Researcher: The target is the carbon storage regulator from Pseudomonadaceae, and the binder is a 77-residue minibinder.

Target sequence: MLMSYLVLTRRTGEIINLSLKPGADEEQVLDQLFNGGINVRILKVQGDRVQVGIQAPADISIMRQELLPF

Starting binder: MSSLPENMAISKRIQRIFRRFYQLLEEEGGDAAEKYVDQLEQYAKENGEPALEIAVAMMRFFLFLYRRRKRLKKKKS

Folding the sequences together gives this model.
Amino acid sequence: MLMSYLVLTRRTGEIINLSLKPGADEEQVLDQLFNGGINVRILKVQGDRVQVGIQAPADISIMRQELLPF
Amino acid sequence: MSSLPENMAISKRIQRIFRRFYQLLEEEGGDAAEKYVDQLEQYAKENGEPALEIAVAMMRFFLFLYRRRKRLKKKKS
């Protein structure tokens, strides 16, 4: 139901990690995704870096891979 | 340095790619959609397109959820 908006910057080969937040209703999230629930917009391109705005269901966690504790 | 029209053109291309992915997934299933994602990933790596790499990661996560919940395949209404 709820959407979130996230801005992040990546270069080629830099990984993002996606997961469901604790307590997320997986079927509801999947329904939101089918209902046109992802938007990726280019905000800035500077050399080999891209800054993107991502709109996605709020129960999806999107993190830069290097920030994970593992 | 990119301009606003160039950024919007790239954004619209990514939107078209997502629409095709959704259509393949709904009409032909997860295997067909995954083949498309694999092609996109190879193209993005060969051509240095980090925005497309991000889109690929999102599509793979969608596929992961879709396959766990295959009961949605016949909903059609």

What is the site like?

Modeller: Structures and outcomes here are all computed, so better and worse refer to predictions, not measured affinities. The target offers hydrophobic strand residues, including L18, I38, V40 and I42, exposed backbone, and a helix bearing F34 and the acidic E26 and E27. The binder meets these with its N-terminal loop and first and third helices.

Researcher: In the binder's first helix, E26 touches target F34. In its third, F61 rests against target L18, S19, L20 and I60. How's binding affected by E26->Y with F61->Y?

Modeller: Very negatively, in the prediction. The tyrosines hydrogen-bond to the backbone of target F34 and L18, but Y61 loses S19, L20 and I60. Lost hydrophobic packing may outweigh the new bonds, though either substitution could be responsible.

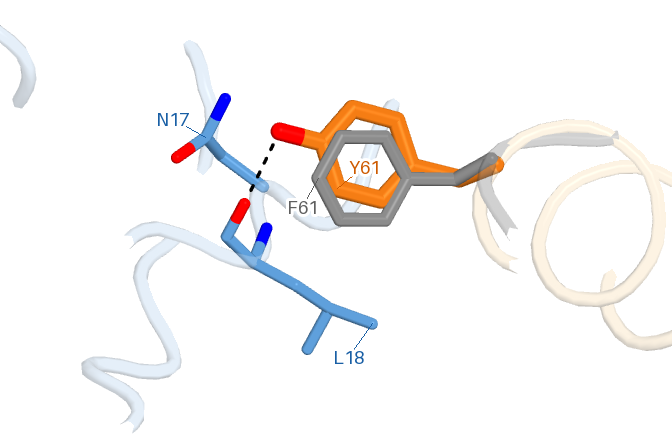
F61->Y near target N17 and L18, with the old binder laid onto the new pose, the old side chain gray, the new one orange and target residues blue. Each close-up shows one of several predicted models, with close polar atoms joined by dashes; some don't hold up in repeat predictions, and the text doesn't count them.

Researcher: Binder N7 touches target I42 and hydrogen-bonds to the L43 backbone. If you tried N7->A, what would you anticipate?

Modeller: Essentially no change in predicted binding, so the baseline stays. Alanine keeps the I42 contact without the hydrogen bond, which may be dispensable or offset by small shifts elsewhere.

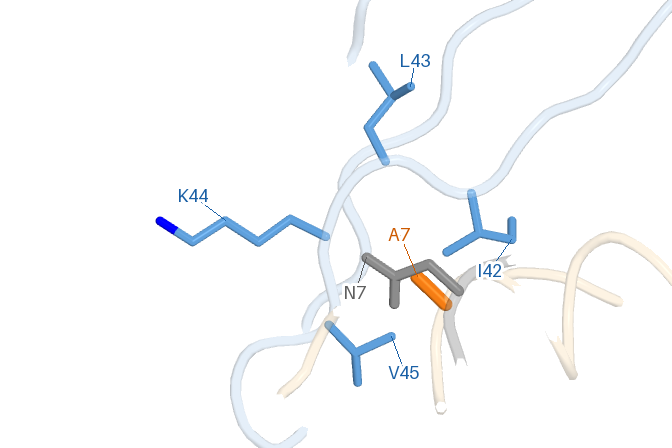
N7->A beside target I42, L43, K44 and V45.

Researcher: Binder S2 lies against target V45 and bonds to its backbone, while S11 bonds to the backbone of target I42. Would S2->I with S11->T disrupt binding?

Modeller: Yes, predicted binding weakens. T11 keeps its hydrogen bond and adds contact with target R41, but I2 has no lasting contact. That suggests a loosened N-terminal loop, without isolating the cause.

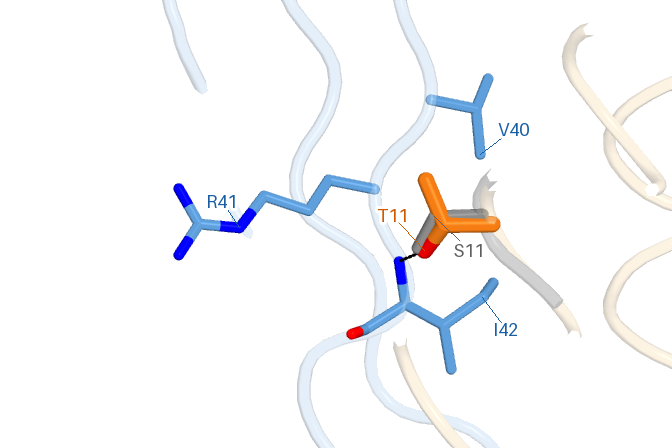
S11->T beside target V40, R41 and I42.

Researcher: Binder F18 covers target I38 and V40, while E53 touches target T12 and bonds to the G13 backbone. How's binding affected by F18->L with E53->L?

Modeller: Negatively, as modelled. Binder L18 reaches only I38, and L53 merely grazes G13. Either the smaller hydrophobe or the missing hydrogen bond could explain it.

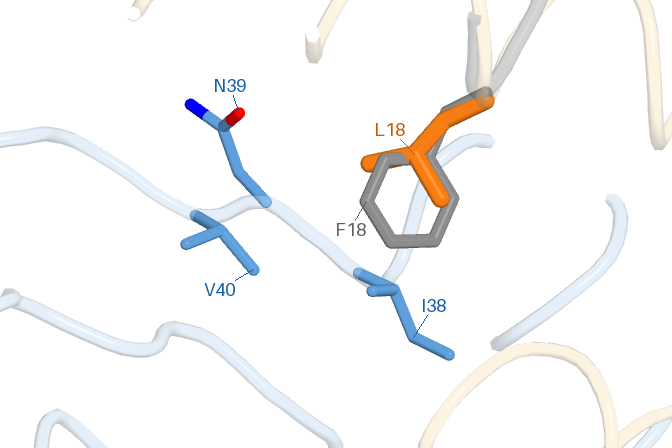
F18->L near target I38, N39 and V40.

Researcher: What would you anticipate from S2->D alone, replacing the binder serine that holds target V45?

Modeller: A decline in predicted binding. D2 leaves V45 and only brushes target L43, while binder N7 loses its backbone bond. A charged carboxylate probably substitutes poorly for a small hydroxyl that can donate a hydrogen bond.

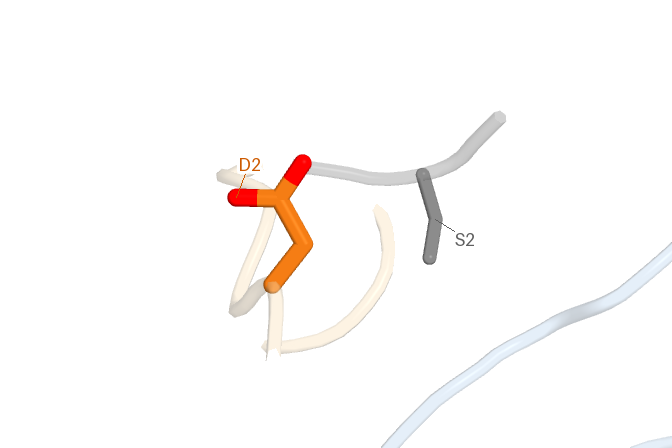
S2->D, with the old binder laid onto the new pose and no target residue close enough to draw.

Researcher: Binder F64, in the third helix, has no consistent target contact. Would F64->R disrupt binding?

Modeller: No, it enhances predicted binding, and this mutant becomes the baseline. R64 hydrogen-bonds to the backbone of target L18, although binder R69 loses its salt bridge to target E27. The gain may come from that bond, or simply from replacing an unused aromatic ring with a positive, water-friendly side chain.

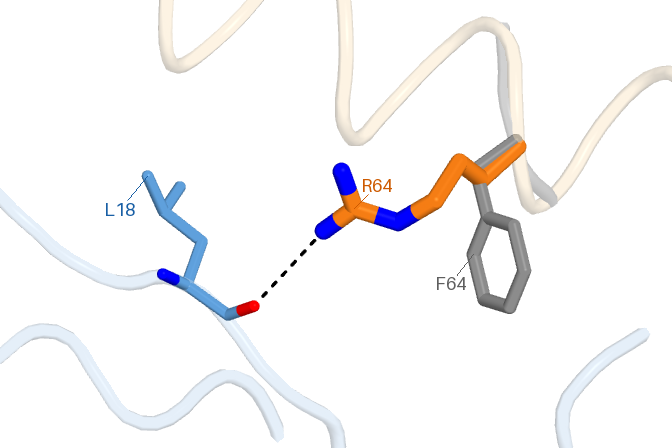
F64->R beside target L18.

Researcher: Binder S11 bonds to the target's I42 backbone, and loop residue E49 grazes target T12. How's binding affected by S11->P with E49->M?

Modeller: Predicted binding falls sharply. P11 touches I42 without the hydrogen bond, M49 still only grazes T12, and binder S2 loses its bonds to target V45. Proline plausibly distorts the first helix and displaces the loop before it, though M49 may contribute.

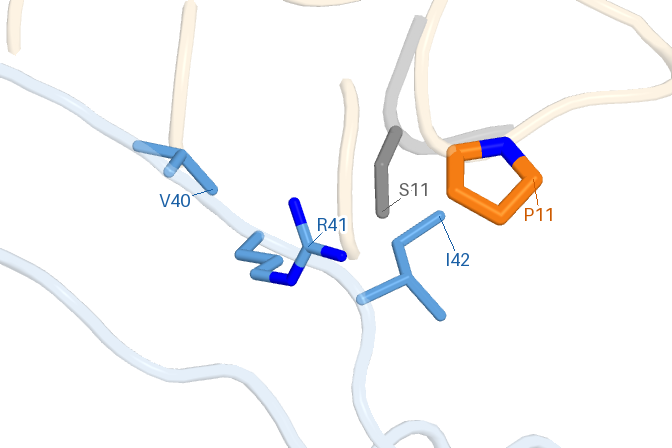
S11->P near target V40, R41 and I42.

Researcher: In this baseline, binder S2 touches target V45 and hydrogen-bonds to it, including backbone to backbone. What would you expect from S2->V?

Modeller: A large predicted decline. Valine still touches V45, but the hydrogen bonds disappear, and binder M1 leaves target K44. The serine hydroxyl seems to position the loop in a way hydrophobic contact cannot.

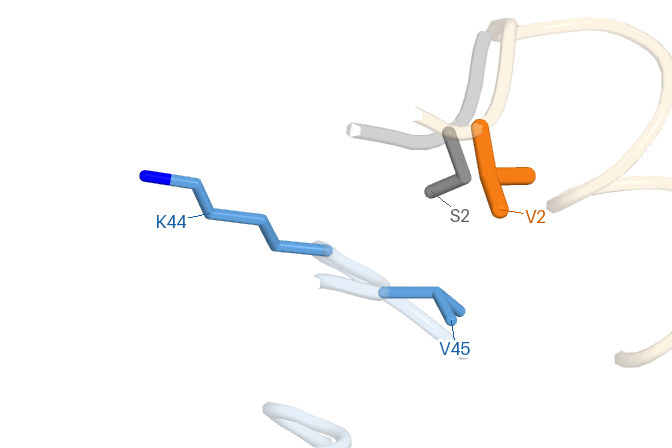
S2->V beside target K44 and V45.

Researcher: Binder P50 sits against target R11 and V50. Would P50->A disrupt binding if paired with S2->P at the V45 contact?

Modeller: Yes, severely, the prediction says. A50 keeps only R11, P2 makes no stable contact, and binder M1 again leaves K44. Proline has neither a hydroxyl nor a backbone NH, which fits the other serine replacements, but the lost V50 contact could matter too.

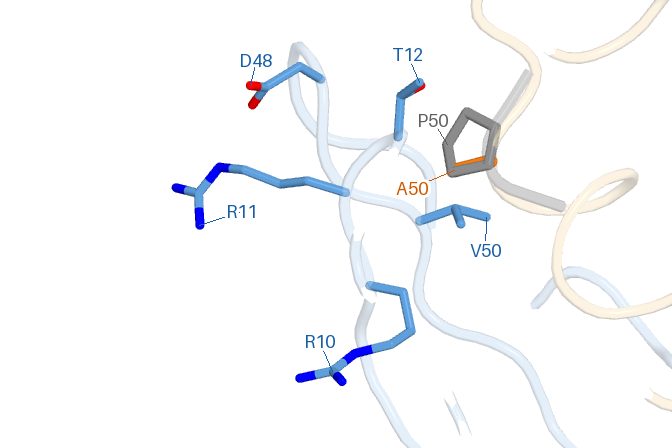
P50->A among target R10, R11, T12, D48 and V50.

Researcher: Binder I10 leans on target I42 from the first helix. How's binding affected by I10->V?

Modeller: Negatively, by prediction. Valine still touches I42, so the contacts don't explain it. Perhaps the shorter side chain fills the space less well.

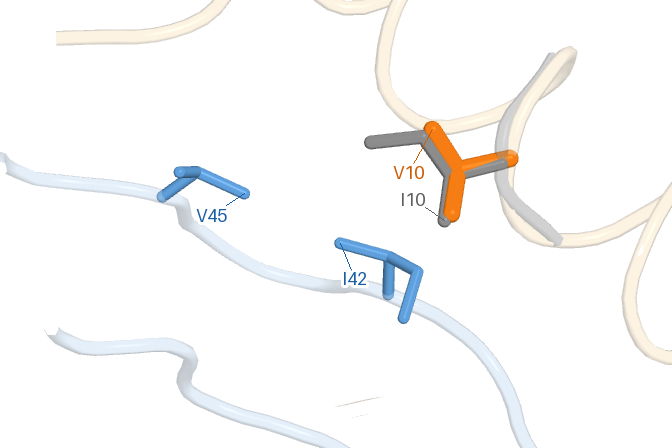
I10->V near target I42 and V45.

Researcher: Further along that helix, Y22 bonds to the backbone of target I38. What would you anticipate from Y22->R together with I10->L at the I42 contact?

Modeller: An improvement in predicted binding, and both substitutions enter the baseline. L10 keeps I42, R22 lies against target F34, and binder F18 gains target N39. Leucine may fit better, or arginine's long chain may suit the aromatic ring; their contributions aren't separated.

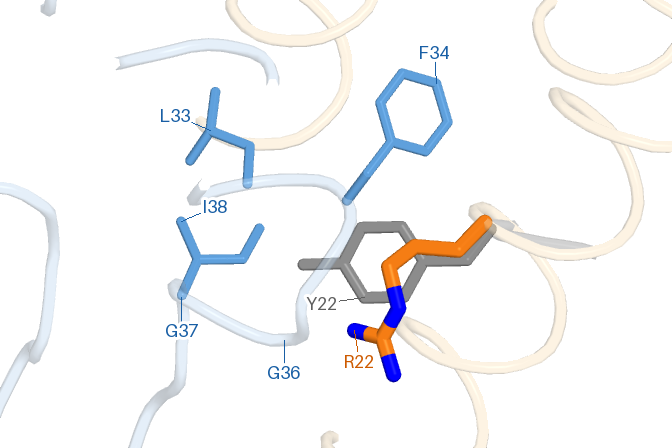
Y22->R near target L33, F34 and I38.

Researcher: Binder E26 touches target F34, and R64 now only brushes target L18. Would E26->A with R64->K disrupt binding?

Modeller: No, predicted binding looks undisturbed, and the baseline stays. A26 scarcely reaches F34, and K64 has no persistent contact. This suggests that the glutamate contributes little, and that arginine's earlier benefit owes more to charge or polarity than to a particular bond.

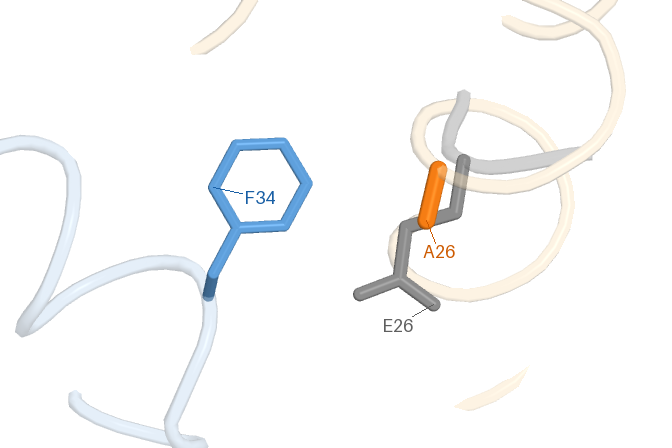
E26->A beside target F34.

Researcher: In the binder's third helix, A57 touches target I16, and M58 contacts target L18, I38, V40 and I54. How's binding affected by A57->H with M58->I?

Modeller: Positively, as computed, and both are carried forward. H57 spans target I15 and I16, while I58 keeps only L18 and I38, and binder F18 loses I38 and N39. Histidine's wider coverage or isoleucine's lower flexibility might compensate, but the contacts alone don't account for the gain.

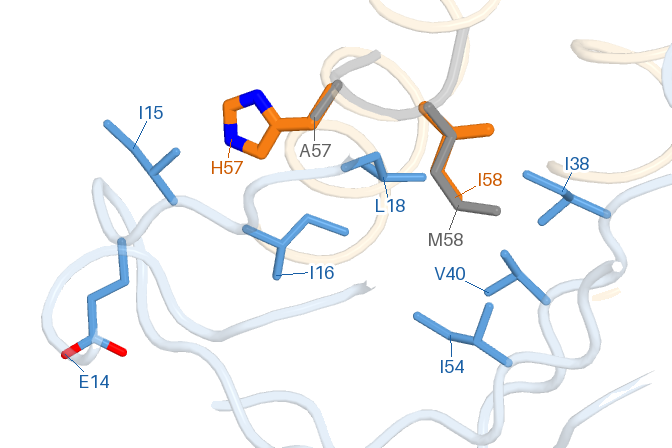
M58->I and A57->H among target I15, I16, L18, I38, V40 and I54.

Researcher: Binder F61 still covers target L18, S19, L20 and I60. Binder R69 touches target L30 and forms salt bridges with E27 and D31. If you tried F61->M with R69->H, what would you expect?

Modeller: A decline in modelled binding. M61 contacts only target N17 and L18. H69 touches L30 and F34 and hydrogen-bonds to D31, but the salt bridges are gone. Losing the phenyl ring, the positive charge or both is the likely cost.

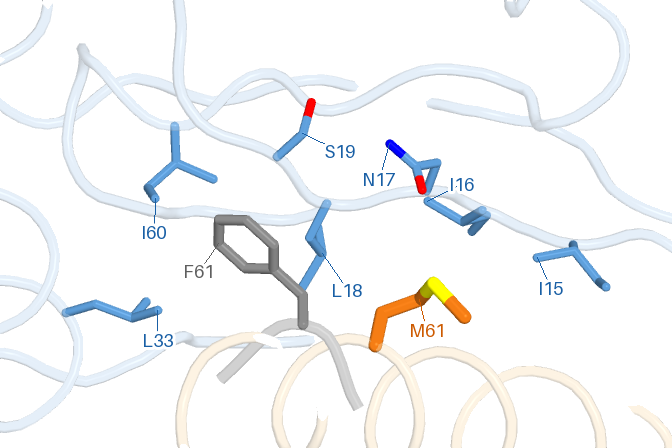
F61->M near target N17, L18, S19 and I60.

Researcher: Binder L10 touches target I42, and S11 bonds to that residue's backbone. Would L10->I with S11->I disrupt binding?

Modeller: Yes, predicted binding is far weaker. I10 keeps I42, but I11 trades the hydrogen bond for contact with target R41, and binder S2 loses its bonds to V45. A bulky residue without a hydroxyl may push this end off the strand, although the reversal at position 10 could contribute.

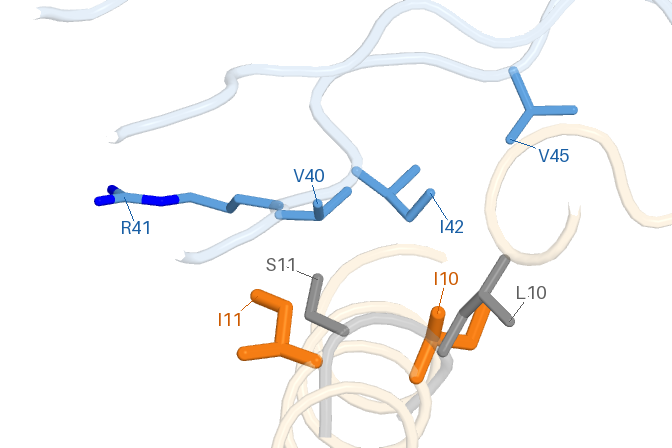
S11->I and L10->I beside target V40, R41, I42 and V45.

Researcher: Binder I54 rests on target R10 and V52, and binder L65 on target L20 and E26. How's binding affected by I54->E with L65->S?

Modeller: Very negatively, in the prediction. The mutant has no reliable placement on the target, so its contacts can't be described. Making both positions polar probably removes hydrophobic support along the third helix.

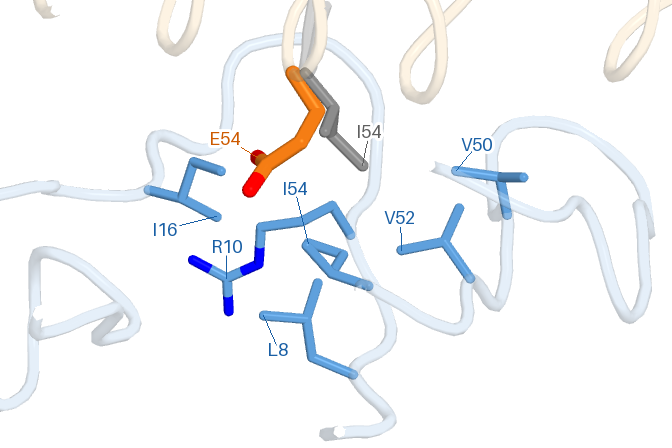
I54->E, with the mutant laid onto the earlier design's pose, near target L8, R10, I16, V50, V52 and I54.

Researcher: Which design comes out best overall?

Modeller: The one carrying I10->L, Y22->R, A57->H, M58->I and F64->R. It is predicted to bind far better than the starting binder, with a confidently modelled interface.

Its sequence: MSSLPENMALSKRIQRIFRRFRQLLEEEGGDAAEKYVDQLEQYAKENGEPALEIAVHIMRFFLRLYRRRKRLKKKKS

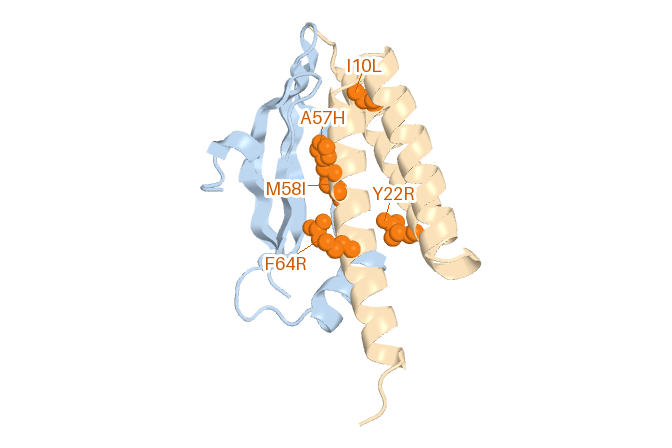
The whole final complex, with the target pale blue, the binder pale orange and side chains that differ from the start as orange spheres.

Researcher: What does this target want from a binder?

Modeller: The predictions favor small hydrogen-bonding residues along the target's I42 to V45 strand. Serine at binder position 2 is the clearest case, and serine at 11 is supported by paired substitutions. Between them, position 10 favors a hydrophobe larger than valine.

They also favor a hydrophobic face built from binder F18, I54, I58, F61 and L65, with H57 over target I15 and I16, R22 against target F34, and R69 paired with target E27 and D31. That evidence comes from paired substitutions, so individual shares are uncertain. Binder position 64 does better with a positive side chain than with phenylalanine, while 7 and 26 appear to tolerate alanine.

The predictions argue against replacing binder S2, putting proline or a branched side chain at 11, trading away the phenylalanines at 18 and 61, or making 54 and 65 polar together.